# Shaping a minibinder around a tryptophan on a winged helix-turn-helix domain

A tryptophan offers a broad aromatic face on one helix of this target, a winged helix-turn-helix domain-containing protein from the Terrabacteria group. Against it sits a helical minibinder of 75 residues. Every structure and binding outcome here comes from computational prediction, and none is measured.

Target sequence: MAIPDFQAFMYPFLILLKDKKEHSLQEAYSFLAEHFQLTDEEKEERLPSGKQLVYHNRIGWARTYLSKAGLLRIVRRATFVITESGQELINDPSINKLSKNDLLKYKGIQTFLKSKE

Starting binder: DEDEEENIDEGFLRSTKRDLLKFLRKIRNALKSGASTKKVIKLVKQAIIVAESAGDVYKHTVKRLKKLLRRLEAQ

Predicted structure:
């Protein structure tokens, strides 16, 4: 149908990392495309400049927000691991999705959004 | 210039900013050259798509572009 907004990718992104192992951005692209059953057409859709695939861009922003919230840690180029905070979040049975507003309580998110305007 | 792995892996952030500035320049140039309202509306809509892809990072820019869009569509 339509590619989800970047917020929708955040929780399943953490599920990919639940094994506490290092995972790559390419793995995130593949896992999340399958998770949301993105069509070949959706996977080929590009932002207006024609340079970036939409679903790559949205997964990348999901990664950025999760990192700024301290829910994952970048261990090297395009490679991440879940943090204790991220693990606690996905182990909480009352939580099955995340929005950008859910992340506003994290200082890293507040600092990130404040510095960009 | 510290080489922060988190910031390097945000290549789409830098690409998004570059593309947004490119569309903002295109809008400014189109307005200066007297381009059709239809052409300017198209550029503004494209800029909004790019800016919104970053969530709230460019929310002020999105607000300004949407105000401009409303004025153009009212013509």

Initially, the binder's second helix lies against target Trp61, its third against target Pro48, and its fourth reaches target Lys100 and Glu117. Each trial makes replacements in the best design so far.

## The binder's first helix and the approach to target Trp61

In the first trial, p.Glu6Asp + p.Gly55Val is predicted to make the binder far worse at holding the target. Binder Glu6, in the first helix, has no stable contact, while loop residue Gly55 grazes target Phe6, Tyr65 and Lys100. The variant cannot be placed reliably. Valine may strain a turn suited to glycine, but the two replacements cannot be separated.

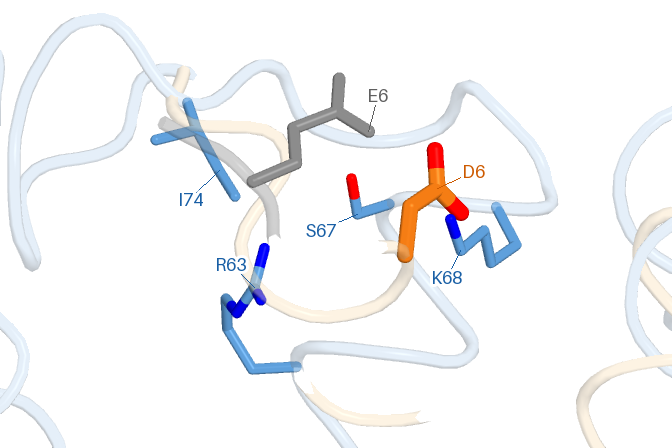
The p.Glu6Asp variant is overlaid on the earlier pose near target Arg63, Ser67, Lys68 and Ile74, with the old side chain gray, the new one orange and target residues blue. Only one of the repeated predictions is pictured each time, with dashes for its possible hydrogen bonds; a bond that most other predictions lack is treated as absent in the text.

For p.Ser53Ala, the predicted call is better. In the binder's third helix, Ser53 makes a backbone hydrogen bond to target Trp61; alanine only brushes target Phe6, Asn57 and Trp61. Binder Asp19 also loses its hydrogen bond to target Ser49. These losses do not explain the gain, though alanine's preference for helices might. Ala53 is carried forward.

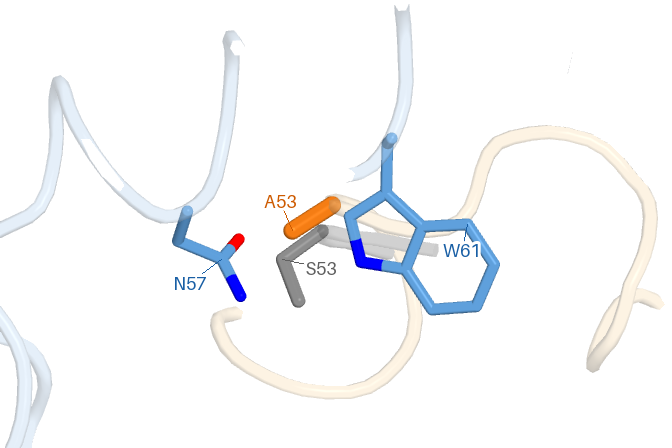
The p.Ser53Ala replacement is shown beside target Asn57 and Trp61.

In predicted binding, p.Ile8Thr + p.Tyr58Phe is an improvement, and both replacements are kept. Binder loop position 8 trades packing on target Ile74 for a backbone hydrogen bond to target Arg63, while position 58, in the fourth helix, still touches target Glu117. Binder Glu6 gains a backbone hydrogen bond to target Arg63, and binder Asn7 settles against target Arg77, pairing backbones with Ala78. Binder Leu13 leaves target Trp61 and Phe112. The reseated first helix may explain the gain, but this trial alone credits neither replacement.

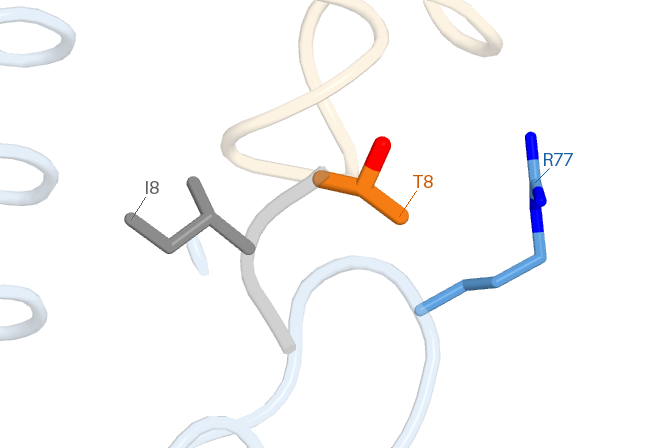
The p.Ile8Thr replacement appears near target Arg77, with the old binder overlaid on the new pose.

## The second helix against the target's central helix

The next trial, p.Phe12Lys, matches the best design so far in the prediction and is not kept. Binder Phe12 lies over target Asn57, Gly60 and Trp61. Lysine retains the Gly60 and Trp61 packing and hydrogen-bonds to the Asn57 backbone, so its long carbon chain apparently can stand in for a ring.

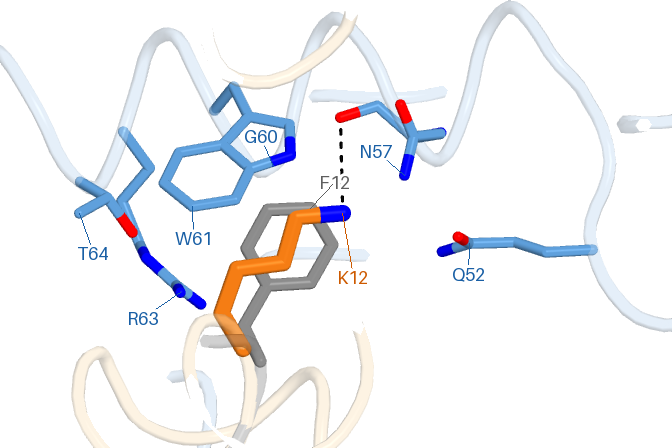
The p.Phe12Lys replacement is shown with target Asn57, Gly60, Trp61 and their neighbors.

After p.Asp9Arg, the binder is expected to hold the target far more loosely. Binder Asp9 forms a salt bridge with target Arg63 and hydrogen bonds with Thr64 and Ser67. With arginine, no dependable pose emerges. Placing a bulky positive group beside target Arg63 and Lys68 probably turns attraction into repulsion.

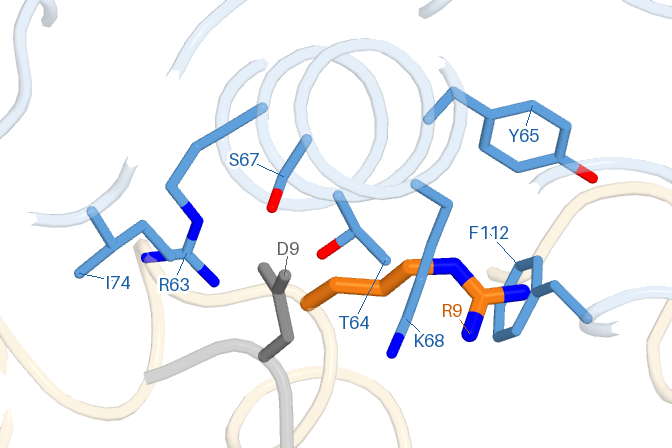
The p.Asp9Arg variant is overlaid on the earlier pose among target Arg63, Thr64, Ser67 and Lys68.

According to the prediction, p.Phe12Trp makes the binder worse at holding the target. Tryptophan keeps phenylalanine's contacts and adds target Gln52, and binder Glu10 gains a salt bridge with target Lys68. However, binder Asn7 loses its packing and backbone pairing with target Ala78. The larger, rigid ring may shift the binder in a way that flexible lysine does not.

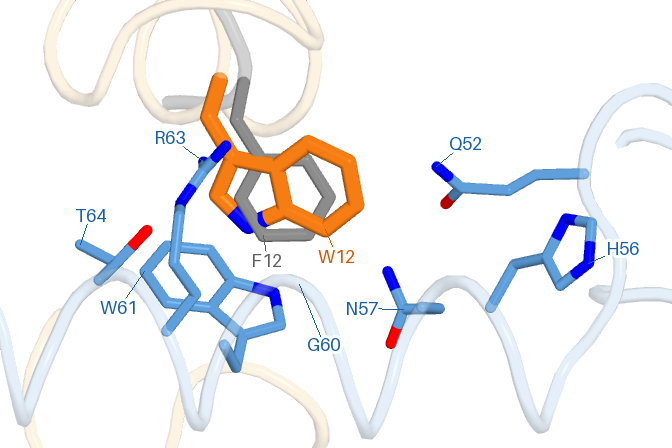
The p.Phe12Trp replacement is shown with target Gln52, Asn57, Gly60 and Trp61.

## The fourth helix and the target's tail

The computed verdict on p.Phe58Tyr is no difference, so phenylalanine stays. The restored tyrosine only skims target Glu117, while binder Leu13 regains target Trp61 and Phe112, and binder Asp9 touches target Ile74. Since this reversal costs little, the earlier paired gain probably owes most to binder Thr8.

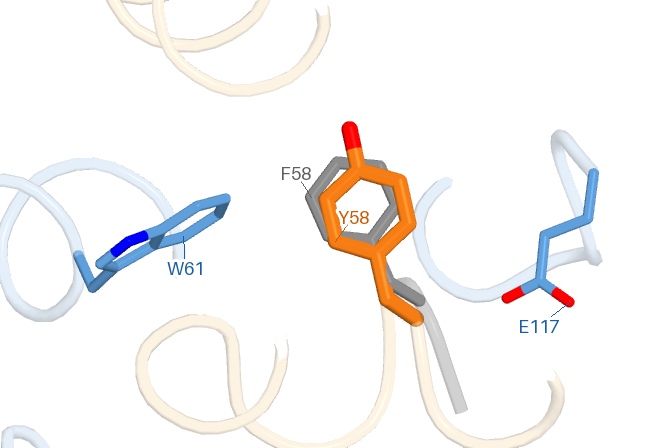
The p.Phe58Tyr replacement is shown near target Trp61 and Glu117.

For modelled binding, p.Lys59Asn + p.Thr61His is a step backward. Binder Lys59 and Thr61 both hydrogen-bond to target Glu117, the chain's last residue, and neither new residue keeps a stable contact. Binder His60 loses its backbone hydrogen bond there too, although binder Leu13 regains target Trp61. Releasing the tail plausibly explains the decline, with neither replacement singled out.

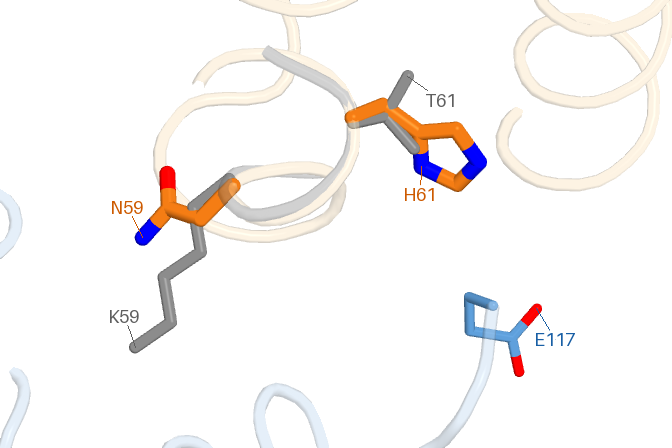
The p.Lys59Asn + p.Thr61His replacements are shown beside target Glu117.

## Along the wing, the central helix and the tail

Set against the best design so far, p.Asn7Phe comes out level in the prediction and is dropped. At the end of the binder's first helix, Asn7 rests on target Arg77 and Ala78, in the wing loop. Phenylalanine does likewise and adds target Leu25. Both pair with the Ala78 backbone, suggesting that the main chain matters most here.

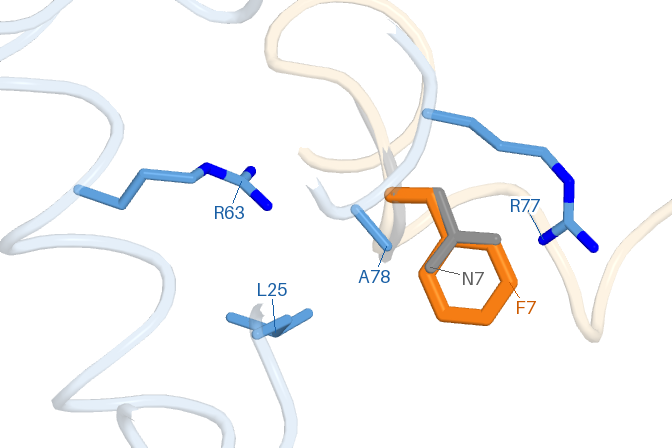
The p.Asn7Phe replacement is shown with target Leu25, Arg63, Arg77 and Ala78.

With p.Thr16Asn, the binder is predicted to hold on more tightly. In the binder's second helix, Thr16 simply packs against target Trp61. Asparagine preserves that contact and adds a hydrogen bond to target Asn57, a likely source of the gain because amides can both donate and accept. Binder Leu13 and Phe58 also settle on target Trp61, with Phe58 leaving target Glu117. Asn16 is carried forward.

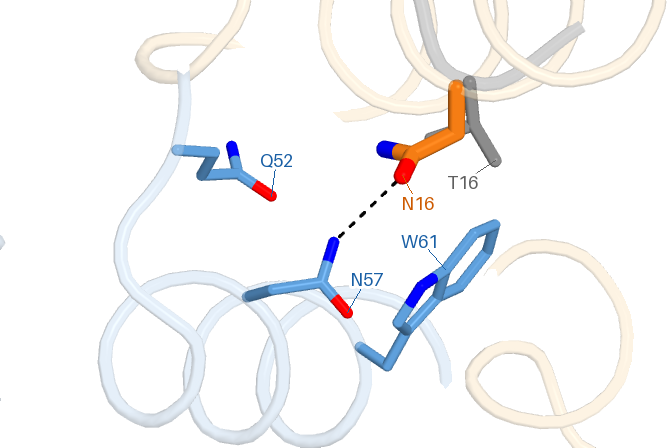
The p.Thr16Asn replacement is shown with target Gln52, Asn57 and Trp61.

The prediction has p.His60Lys leaving the binder no better or worse, so histidine stays. Both residues, in the binder's fourth helix, touch target Glu117 and make a backbone hydrogen bond to it. Lysine's positive charge yields no salt bridge.

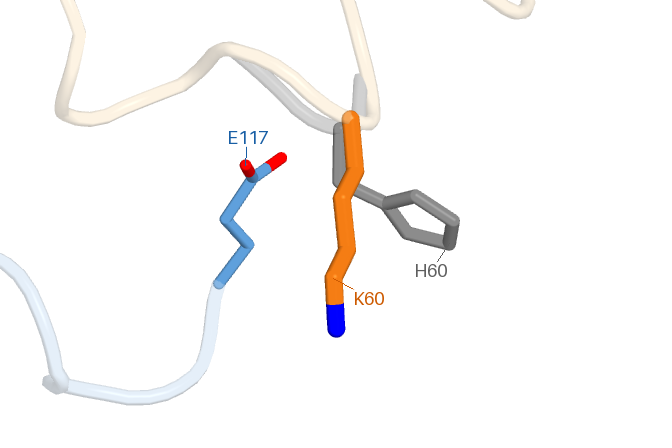
The p.His60Lys replacement is shown beside target Glu117.

For p.Glu6Gln + p.Leu13Tyr, the predicted call is no difference, and neither is kept. Like glutamate, binder Gln6 hydrogen-bonds to target Tyr29 and, through backbone, to Arg63; these bonds need no charge. Binder position 13 moves from target Trp61 to Lys116. Binder Val57 picks up target Trp61, perhaps compensating, while binder His60 loses its backbone bond to target Glu117.

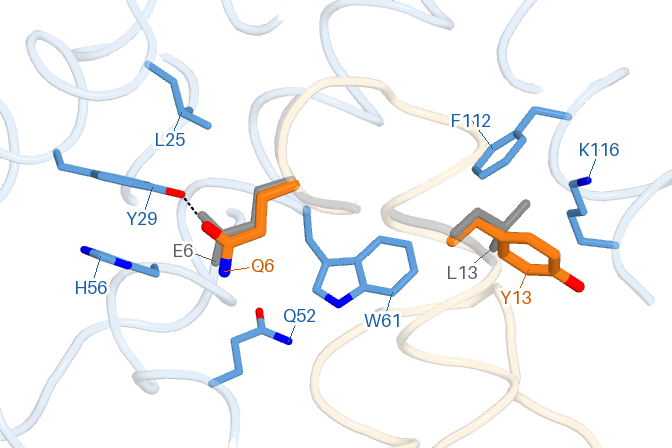
The p.Glu6Gln + p.Leu13Tyr replacements are shown with target Tyr29, Trp61, Lys116 and nearby residues.

## Charged residues around the site

In expected binding, p.Glu4Asp is neither a gain nor a loss, and it is set aside. Binder Glu4, in the first helix, has no lasting contact, whereas aspartate forms a salt bridge with target Arg77. Competition from water may limit the value of such a peripheral pair.

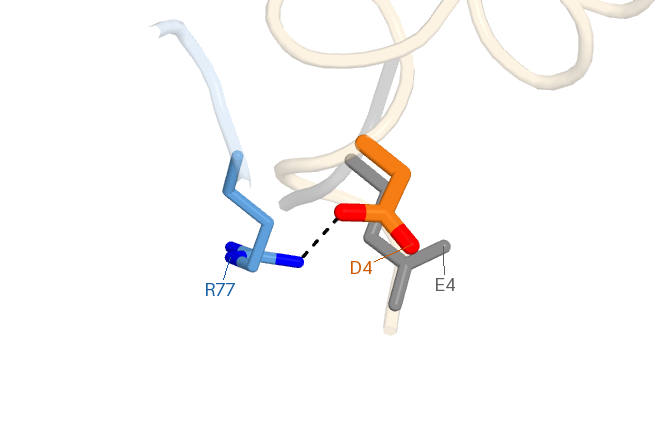
The p.Glu4Asp replacement is shown near target Arg77.

The p.Lys22Ser trial ties with the best design so far in the prediction, so lysine remains. Binder Lys22, in the second helix, sits near the similarly charged target Lys51. Serine has no stable contact, and binder Phe58 regains target Glu117. Any repulsion between the flexible lysines is probably mild.

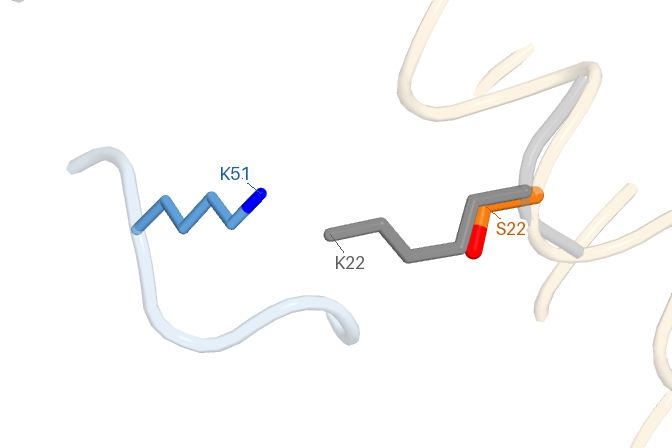
The p.Lys22Ser replacement is shown near target Lys51.

After p.Ala53Glu, the modelled hold is about as tight as before, and alanine stays. Where binder Ala53 makes only glancing contacts, glutamate packs against target Leu47 and Arg58 and forms a salt bridge with the latter. Small size therefore seems unnecessary. Both residues favor helices more than serine does, which could explain their similar standing.

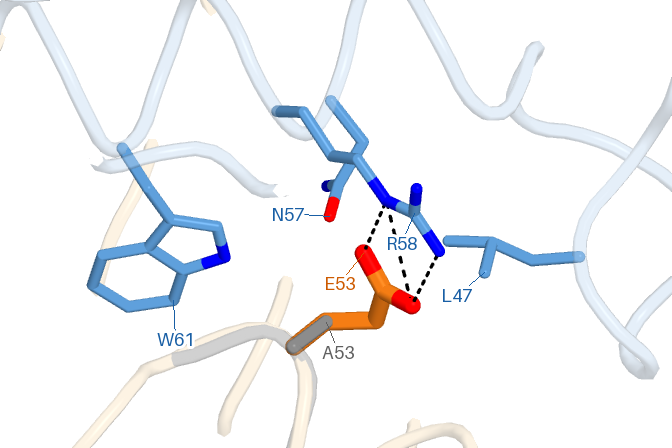
The p.Ala53Glu replacement is shown with target Leu47, Asn57, Arg58 and Trp61.

According to the prediction, p.Asp9Glu + p.Gln46Lys makes the binder neither better nor worse, so the pair is dropped. Binder Glu9 keeps contact with target Thr64 and Ser67 and adds Ile74, but its salt bridge moves from Arg63 to Lys68. Binder Glu6 trades its bond to target Arg63 for one to His56. In the third helix, binder position 46 still rests on target Pro48. Either acid appears able to find a positive partner from position 9.

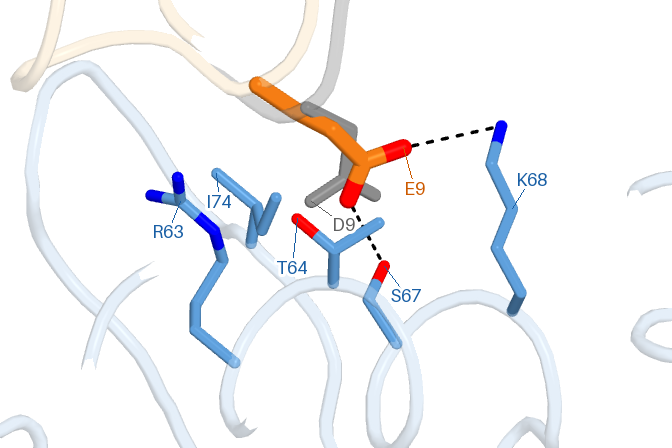
The p.Asp9Glu replacement is shown among target Arg63, Thr64, Ser67, Lys68 and Ile74.

## The aromatic patch and its surroundings

The computed verdict on p.Val57His is no difference, and valine is retained. Binder Val57, in the fourth helix, packs against target Tyr65, Phe112 and Lys116. Histidine touches target Trp61 and Phe112 and makes a backbone hydrogen bond to Tyr65, apparently an even exchange.

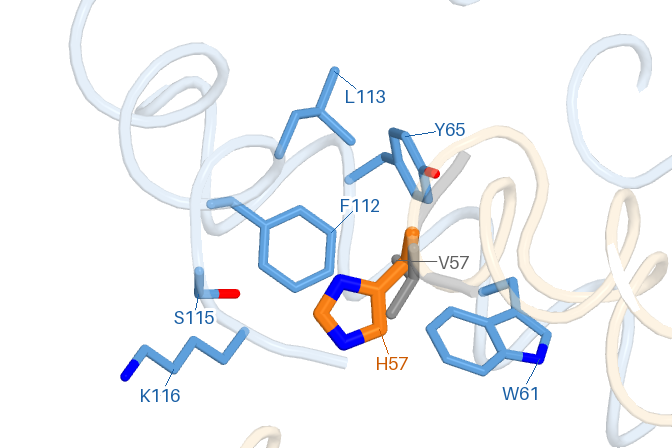
The p.Val57His replacement is shown with target Trp61, Tyr65, Phe112 and Lys116.

In predicted binding, p.His60Arg brings neither gain nor loss and is not adopted. Binder Arg60 repeats the packing and backbone hydrogen bond that histidine and lysine make with target Glu117, suggesting that side-chain identity matters little among these three.

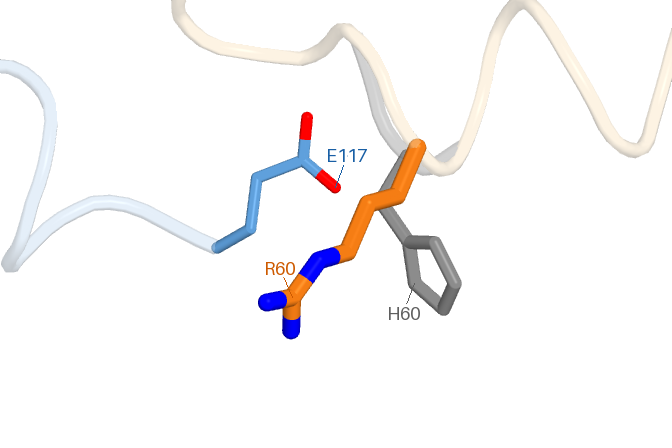
The p.His60Arg replacement is shown beside target Glu117.

The p.Leu13Tyr + p.Gln46Ile trial is predicted to fall short of the best design so far. Binder Tyr13 again leaves target Trp61 for Lys116, and binder Ile46 keeps glutamine's contact with target Pro48. Binder Val57 gains target Trp61, but binder His60 and Thr61 both lose hydrogen bonds to target Glu117. The looser tail may be responsible. Tyr13 is tolerated alongside Gln6, so neither replacement can be blamed alone.

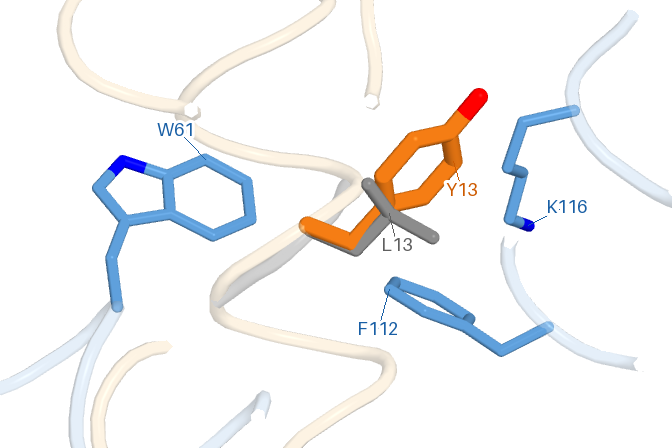
The p.Leu13Tyr replacement is shown with target Trp61, Phe112 and Lys116.

## What the target asks of a binder

The best design overall carries p.Ile8Thr + p.Thr16Asn + p.Ser53Ala + p.Tyr58Phe. It is predicted to bind far better than the start, with a confidently modelled interface.

Final binder: DEDEEENTDEGFLRSNKRDLLKFLRKIRNALKSGASTKKVIKLVKQAIIVAEAAGDVFKHTVKRLKKLLRRLEAQ

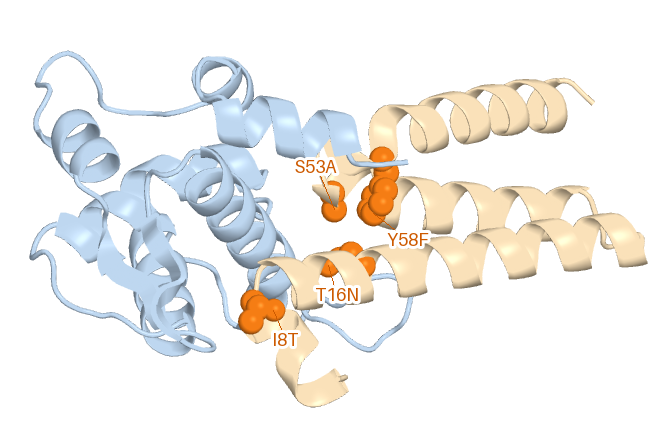
The whole final complex shows the target in pale blue, the binder in pale orange and side chains that differ from the start as orange spheres.

The predictions favor covering target Trp61 with binder Phe12, Leu13, Ala54 and Phe58, alongside Asn16, whose amide reaches target Asn57. Lysine also serves at binder position 12. They favor an acid at binder position 9, facing target Arg63 and Lys68, and threonine at position 8, where the neighboring backbone meets target Arg63 and Ala78. At binder position 53, alanine or glutamate appears preferable to serine.

Binder Thr61 and His60 hold target Glu117 by hydrogen bonds, with lysine or arginine acceptable at 60. Binder Asp56 pairs with target Lys100, and nonpolar binder Phe23, Ile49 and Val50 cover target Pro48, though these positions remain untested.

The predictions disfavor arginine at binder position 9, tryptophan at 12, and the combinations Asp6 with Val55, Asn59 with His61, and Tyr13 with Ile46. Extra peripheral salt bridges bring no clear predicted benefit, so the priority is to preserve the acidic anchor, the cover over target Trp61 and the hydrogen bonds to the wing and tail.